# Antibody substitutions at a 4-hydroxy-4-methyl-2-oxoglutarate aldolase interface

The target is 4-hydroxy-4-methyl-2-oxoglutarate aldolase from a Gammaproteobacteria bacterium.

Target sequence (residues unprefixed): MIKRFSTPDISDKYSDSLAINIQFRSYGKKDYFCGQVKTVQCPNDNSKVKEILSQDGSGKVLLVDGNGSSKVALLGDMIAKQAIENSWEGVIINGCVRDVEILKDLPLGIFAIGSCPVRSKKENKGTLGQPVEIGSILVDEGFWVYADESGVLVSKTKLETS

Starting antibody Fv (heavy chain H: and light chain L:, each numbered sequentially): VH: QVQLQQSGPELVRPGVSVKISCKGSGYTFTDFLIHWVKQSHAKSLEWIGVFIVEVDFANYNQKFKGRATMTVDKSSSTAYMELARLTSEDSAIYYCARGPKKGGKRFALDYWGQGTSVTVSS VL: DIVLTQSPASLAVSLGQRATISCRASESLLYDGKNRLNWFQQKPGQPPKLLISAASNLESGVPARFIGSGSGTDFSLNIHPVEEDDTAMYFCQQTYKKPLTFGGGTKLEIK

Modelled complex:
């Protein structure tokens, strides 16, 4: 269980932390979460999202670059439950989610740009583990993210949050 | 004091179903995963699946998907596994086991039930 | 599915000597800096008992004479000194990918 933190306070204390300039909405029961970054880049196809979230995610947050698409959902209730099974701290999606009435009760951090009822393709497209550009910030695996209702901060190193 | 108590032996005919219970005590039931494991006569162990109690979600080994159904009654802290369309190859000891939900010991099956013997005879 | 091959299938070891059980995986079990392999002991008429997690982490209440080692695809369980109470089946288990899979087992006897 992580201590409550404040991204405004972190931003004030750590001038080299960077804000992701995207207006995310919180869809999961956890409205604050942090962890070490894992990445996916995917083009309206959530195969790689499903793949990585089925692996151990203890202490990790998945950043998904869905190119801001509102055409399909990249995560629904089944994949979110898999992430919980595997101890992920959260998922931050530059793209959309579905099953939002279920997601809101799940003990997982879920940030996305919106919702869309349409299921994504399963054609094994996308890339794991490469740097992603989200909100004009290049984020690599091993970076740290901090998310709350004020937004998302990225740091190359783990920050002291209390 | 952690205990997983399973239902008793089953002797059944081919083609029917069996439902095995697993009652947990001595811990917070919703804080752990429940796994089901089959052990055949040759001592081989096969993972059937895992149930995430907190979110009422089952993830099955493909070999058993469509025949096995895992459920939980949170109010009685009891997990169930039902296996349908039994054949003689399903004769085995079936175990429930718990695993931690968090930490570096993902899927470490630290406490096991005593096992439920299922015998399928013609 | 990840196949785990244990060897030998059976061994007999004199009291006080060393027993070595091998487990080879069909693909690397190293993920995020941890080897996703467990060792279990199963005595007759009992369920399996977890001995070692993450290839080398000794579980609470398990004697220090049980030593797990290895990385990637090659793992071993060493028991030294072997005691009478160690007569059992021993299984390795991978926890890297679903379905979770077990080795075929190794029967240890004290001669």
């Amino acid at each position: 269980m992580i201590k409550r933190f404040s991204t405004p306070d972190i931003s004030d204390k750590y001038s080299d932390s960077l804000a992701i300039n995207i207006q995310f909405r919180s869809y999961g029961k956890k409205d604050y979460f942090c962890g070490q970054v894992k990445t996916v880049q995917c083009p309206n196809d959530n195969s790689k999202v499903k793949e990585i979230l089925s692996q151990d995610g203890s202490g990790k947050v998945l950043l998904v670059d869905g190119n801001g698409s509102s055409k399909v959902a990249l995560l629904g209730d089944m994949i979110a439950k898999q992430a919980i099974e595997n101890s992920w701290e959260g998922v931050i999606i530059n793209g959309c989610v579905r099953d939002v009435e279920i997601l809101k009760d799940l003990p997982l951090g879920i940030f996305a740009i919106g919702s869309c009822p349409v299921r994504s393709k399963k054609e094994n497209k996308g890339t794991l583990g490469q740097p992603v550009e989200i909100g004009s910030i290049l984020v690599d695996e091993g970076f740290w993210v901090y998310a709350d209702e004020s937004g998302v901060l990225v740091s190359k190193t783990k920050l002291e949050t209390s | 004091q952690v205990q997983l108590q399973q239902s008793g032996p089953e002797l059944v005919r081919p083609g029917v179903s069996v439902k095995i219970s697993c009652k947990g005590s001595g811990y917070t039931f919703t804080d752990f995963l429940i796994h089901w494991v089959k052990q055949s006569h040759a001592k081989s162990l096969e993972w059937i699946g895992v149930f995430i109690v907190e979110v009422d979600f089952a993830n099955y080994n493909q070999k058993f998907k469509g025949r096995a159904t895992m459920t939980v009654d949170k109010s009685s802290s009891t997990a169930y596994m039902e296996l349908a369309r039994l054949t003689s190859e399903d004769s085995a000891i079936y175990y429930c086991a718990r695993g931690p939900k968090k930490g570096g010991k993902r899927f470490a099956l630290d406490y096991w039930g005593q096992g439920t013997s299922v015998t399928v005879s013609s | 599915d990840i196949v785990l091959t244990q060897s030998p299938a059976s061994l007999a070891v004199s009291l006080g000597q060393r027993a070595t059980i091998s487990c080879r995986a069909s693909e690397s079990l190293l993920y995020d800096g941890k080897n996703r392999l467990n060792w279990f002991q199963q005595k007759p008429g009992q369920p399996p008992k977890l001995l070692i997690s993450a290839a080398s982490n000794l579980e609470s209440g398990v004697p220090a004479r049980f030593i797990g080692s290895g990385s990637g695809t090659d793992f071993s369980l060493n028991i030294h000194p072997v005691e009478e109470d160690d007569t059992a089946m021993y299984f390795c288990q991978q926890t890297y990918k679903k379905p979770l899979t077990f080795g075929g087992g190794t029967k240890l006897e004290i001669k």

All structures and binding effects are computed predictions, not measurements.

## The contacts with target D56 and E85

Step 1 substitutes K to T at position H:102 and R to Y at position L:36, and the variant outperforms the starting design in silico. In CDR-L1, L:R36 forms a salt bridge with target D56, whereas L:Y36 hydrogen-bonds to it and still packs against it. L:D32 also gains a salt bridge to target K38, while L:Y31 loses its packing on D56. Position H:102 only grazes the target with either residue. A neutral donor apparently suits D56, although the two effects cannot be separated. This variant becomes the parent sequence.

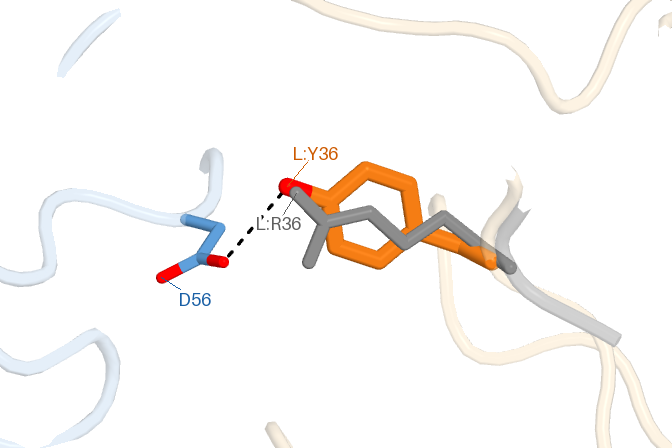
R to Y at position L:36 beside target D56, with the old side chain in gray, the new one in orange and target residues in blue. These views use one predicted model apiece and draw its polar contacts as dashes; the text goes by what most predictions agree on, which may be fewer bonds.

Step 2 combines N to L at position H:59, Y to F at position L:36 and K to N at position L:98. Predicted affinity decreases sharply, and the parent sequence is kept. No reliable pose emerges, so only the old contacts offer clues. H:N59 hydrogen-bonds to target E85, L:Y36 does so to D56, and L:K98 pairs with E85 while hydrogen-bonding to N86. Removing two donors and a positive charge plausibly leaves both acidic residues poorly satisfied.

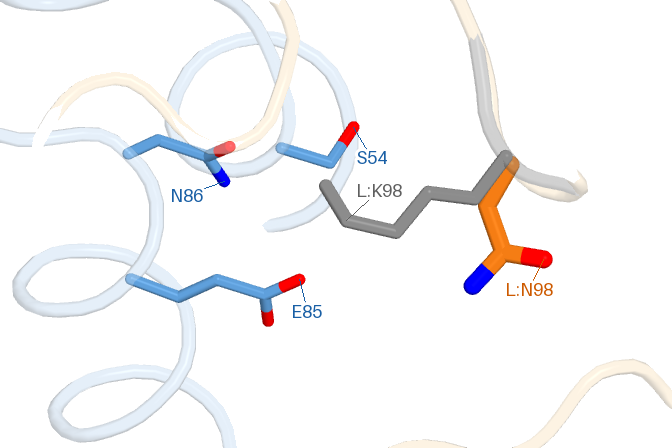
K to N at position L:98, overlaid on the parent pose, with target S54, E85 and N86.

In step 3, F to G at position H:107 and K to I at position L:34 leave predicted affinity about the same, and neither is adopted. H:F107 packs against target E85 and L:K34 brushes D56, while neither replacement makes a stable contact. Hydrogen bonds from H:R106 and L:K98 to target N86 also disappear. New contacts, from H:V55 to I84 and from the H:G104 backbone to D56, may compensate.

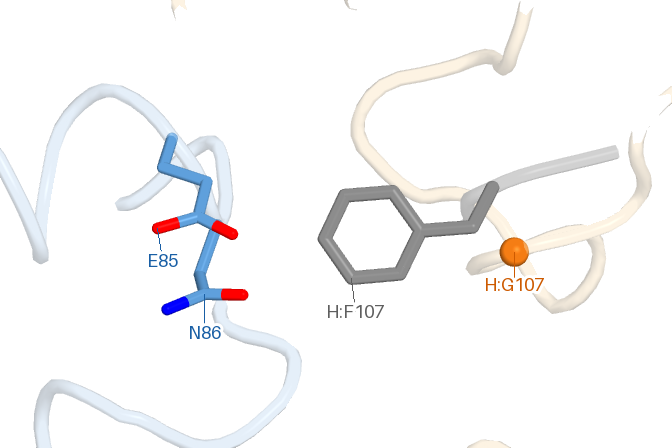
F to G at position H:107, with target E85 and N86.

Step 4 introduces V to A at position H:50, N to K at position H:59 and K to N at position L:98. The variant underperforms by a wide margin in silico and is discarded without a dependable pose. In the parent sequence, H:V50 lightly touches target E85, H:N59 hydrogen-bonds to it and L:K98 supplies its salt bridge. A lysine at H:59 does not rescue the combination, which suggests that the placement of charge matters.

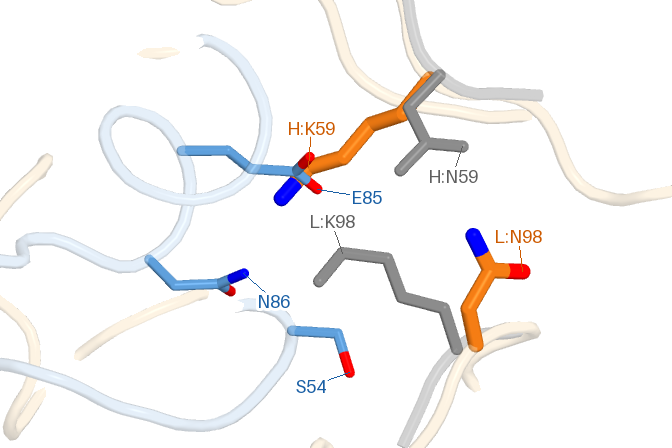
K to N at position L:98 and N to K at position H:59, overlaid on the parent pose, with target S54, E85 and N86.

Step 5 makes G to Y at position H:104, F to D at position H:107 and K to V at position L:98. Predicted affinity falls steeply, so the parent sequence stands. The pose is again uncertain. Valine cannot maintain the salt bridge to target E85, and aspartate puts a like charge where H:F107 packs against that residue. Tyrosine may also crowd the spot where H:G104 skims target S58.

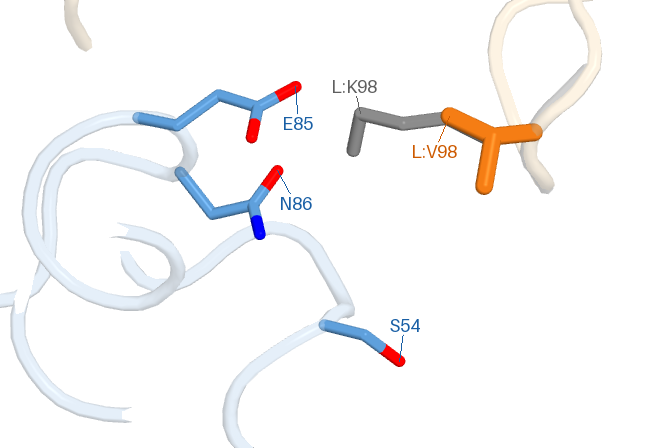
K to V at position L:98, overlaid on the parent pose, with target S54, E85 and N86.

## Around target Q55 and the M78–Q82 helical face

With Y to N at position L:96 alone, step 6 outperforms the parent sequence in silico and replaces it. Both residues at this CDR-L3 position make only marginal contact with target Q55, so the contacts do not explain the gain.

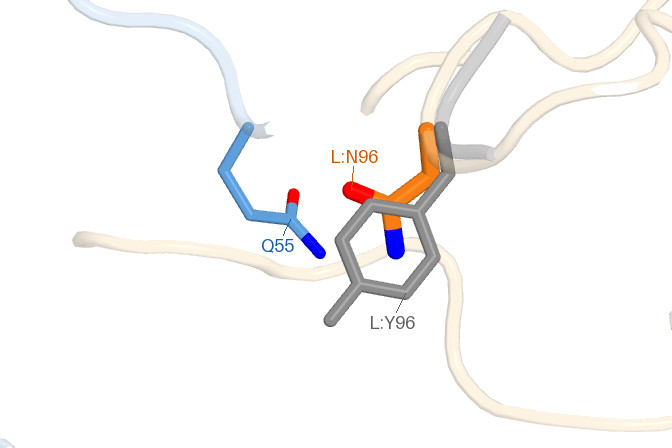
Y to N at position L:96, with target Q55.

Step 7 brings together F to R at position H:57, T to M at position H:102 and Y to S at position L:36. Predicted affinity decreases greatly, and the variant is set aside. It has no trustworthy pose. In the parent sequence, H:F57 lies across target M78, K81 and Q82, where arginine would replace a nonpolar ring with a charge beside a lysine. Serine is probably too short to reproduce the contacts of L:Y36 with D56, while H:T102 has only a faint contact with S87 to lose.

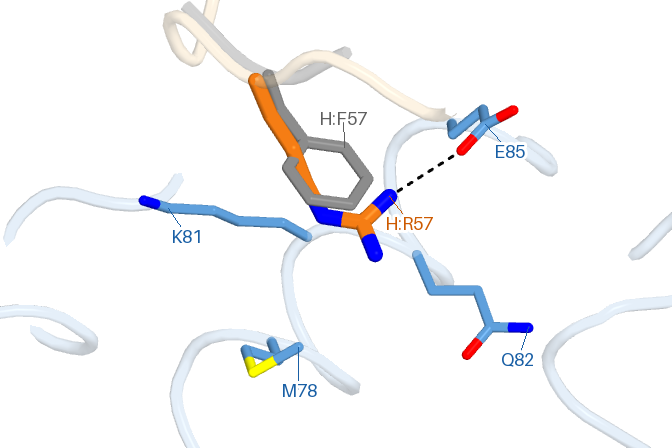
F to R at position H:57, with target M78, K81, Q82 and E85.

Step 8, Y to F at position L:31, performs on a par with the parent sequence in silico and is not retained. Phenylalanine preserves the packing against target Q55 and also reaches I52. The tyrosine hydroxyl therefore seems dispensable here.

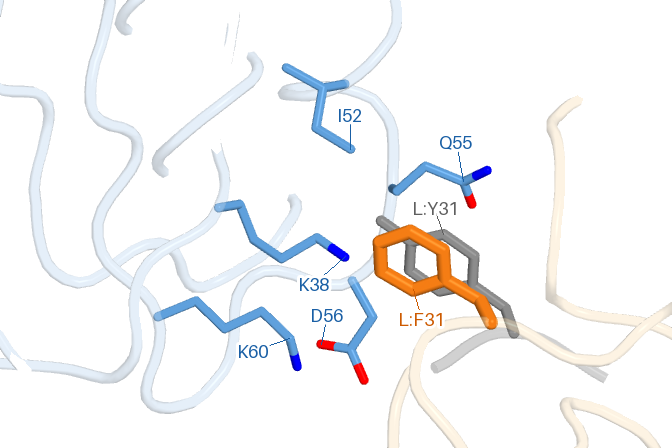
Y to F at position L:31, with target K38, I52, Q55, D56 and K60.

## The heavy-chain loops along target K81–S87

Step 9 pairs K to R at position H:101 with L to M at position H:109. Predicted affinity is essentially unchanged, as the parent sequence remains in place. Position H:101 hydrogen-bonds to target S87 through its backbone, which either side chain allows. Arginine adds packing against I84 without evident benefit, and neither residue at H:109 engages the target consistently.

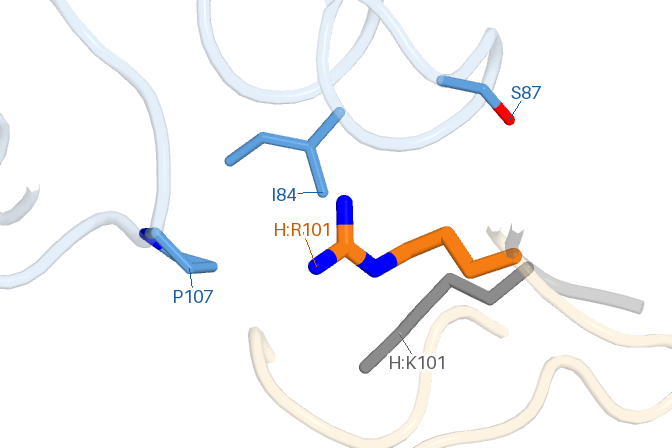
K to R at position H:101, with target I84, S87 and P107.

In step 10, L to R at position H:33 and K to N at position L:34 yield a variant that underperforms in silico and is dropped. H:L33 only grazes target E85, whereas H:R33 packs against it and hydrogen-bonds to the backbone of I84 and E85. Position L:34 loses its slight contact with D56. The added bonds do not account for the decrease, though the cost of partly burying an arginine might.

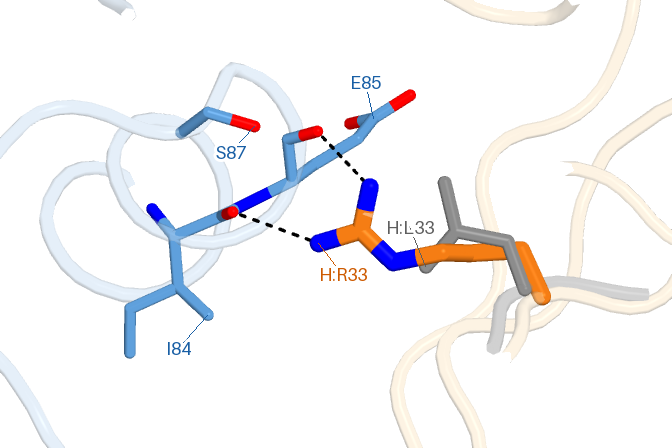
L to R at position H:33, with target I84, E85 and S87.

Step 11 substitutes I to L at position H:52, V to I at position H:55 and K to R at position H:101. Predicted affinity increases, making this the new parent sequence. H:L52 extends the packing at its position from target E85 to I84. H:I55 reaches K81, L106 and P107, where the parent's valine packs only on P107. H:V50 gains packing against E85 as L:K98 loses it, and H:R101 keeps the backbone bond to S87. Given the neutral result of step 9, fuller nonpolar packing by CDR-H2 is the likelier cause, though no substitution is isolated.

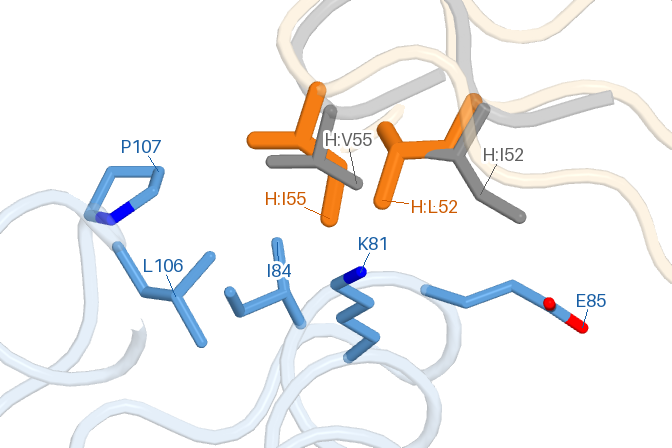
V to I at position H:55 and I to L at position H:52, with target K81, I84, E85, L106 and P107.

Step 12 applies F to Q at position H:57, Y to F at position L:36 and K to R at position L:97. The variant strongly underperforms in silico and is not carried forward. H:Q57 retains target K81 but loses M78 and Q82, and neighboring H:L52 no longer packs on I84. L:F36 still rests against D56 but cannot hydrogen-bond to it, and L:97 gives up a marginal contact with Q55. Both the lost ring and the lost hydroxyl may contribute.

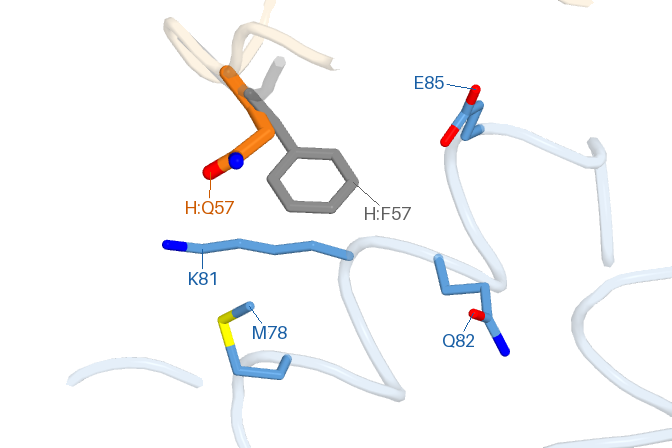
F to Q at position H:57, with target M78, K81, Q82 and E85.

For step 13, L to K at position H:52 is the only substitution. Predicted affinity decreases sharply, and leucine stays. No credible pose is found, but H:L52 packs against target I84 and E85 in the parent sequence. This site appears to need nonpolar bulk despite the nearby acid.

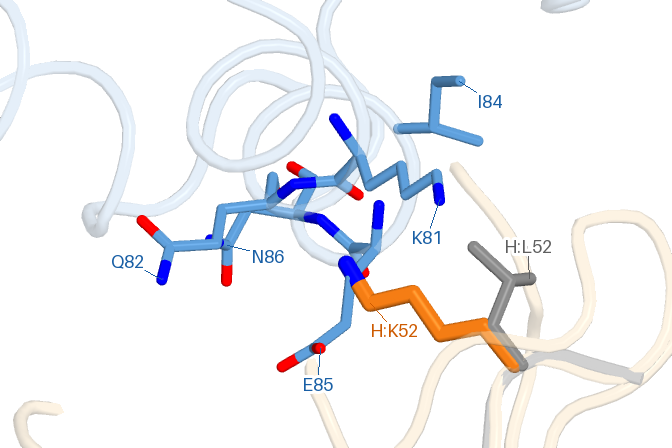
L to K at position H:52, overlaid on the parent pose, with target K81, Q82, I84, E85 and N86.

Step 14 couples L to K at position H:52 with F to D at position H:57. It greatly underperforms the parent sequence in silico and is not adopted. H:K52 forms a salt bridge with target E85 but loses I84, while H:D57 packs on K81 alone. The hydrogen bond from H:N59 to E85 also disappears. The new charge pair seems a poor exchange for these contacts.

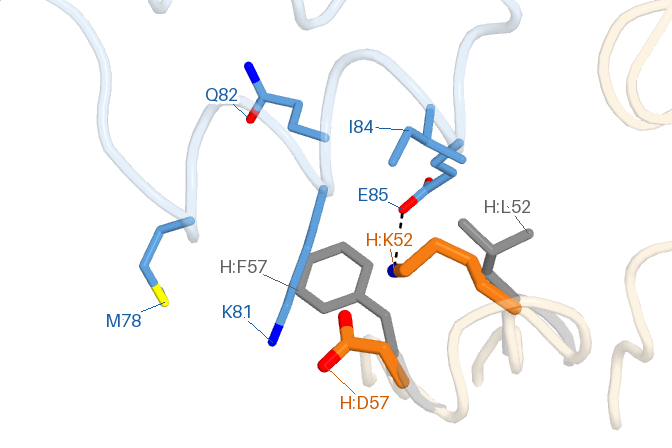
L to K at position H:52 and F to D at position H:57, with target M78, K81, Q82, I84 and E85.

## The interface as a whole

The best design comes from step 11 and carries H:L52, H:I55, H:R101, H:T102, L:Y36 and L:N96. Its interface is confidently modelled, and it far outperforms the starting design in silico.

Its sequence is: VH: QVQLQQSGPELVRPGVSVKISCKGSGYTFTDFLIHWVKQSHAKSLEWIGVFLVEIDFANYNQKFKGRATMTVDKSSSTAYMELARLTSEDSAIYYCARGPRTGGKRFALDYWGQGTSVTVSS VL: DIVLTQSPASLAVSLGQRATISCRASESLLYDGKNYLNWFQQKPGQPPKLLISAASNLESGVPARFIGSGSGTDFSLNIHPVEEDDTAMYFCQQTNKKPLTFGGGTKLEIK

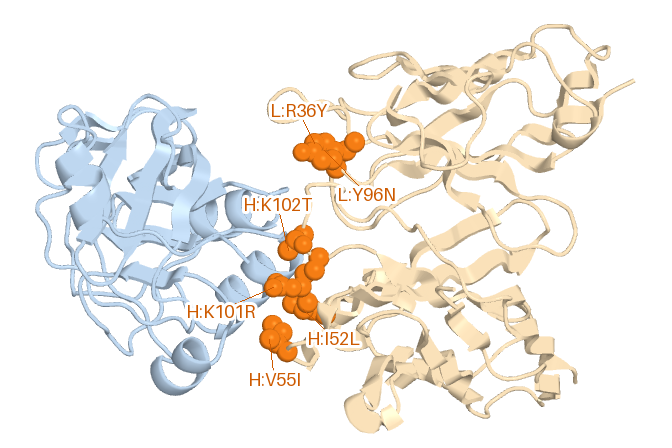
The final complex, with the target in pale blue, the binder in pale orange and side chains that differ from the start as orange spheres.

The predictions favor nonpolar CDR-H2 side chains: leucine at H:52 against target I84 and E85, isoleucine at H:55 against K81, L106 and P107, and phenylalanine at H:57 across M78, K81 and Q82.

They also favor specific partners for the target's acids, with H:N59 and L:K98 at E85 and L:Y36 at D56. Every variant that replaces one of these three, or H:F57, fares far worse, although always with other substitutions present. L:D32 pairs with target K38 and K60, and H:R106 contacts S54–D56 and N86, but neither is varied. At the edge, asparagine is preferred to tyrosine at L:96, while L:31 accepts tyrosine or phenylalanine.

The predictions argue against lysine at H:52, polar or charged replacements for H:F57, and adding positive charge merely because E85 is close.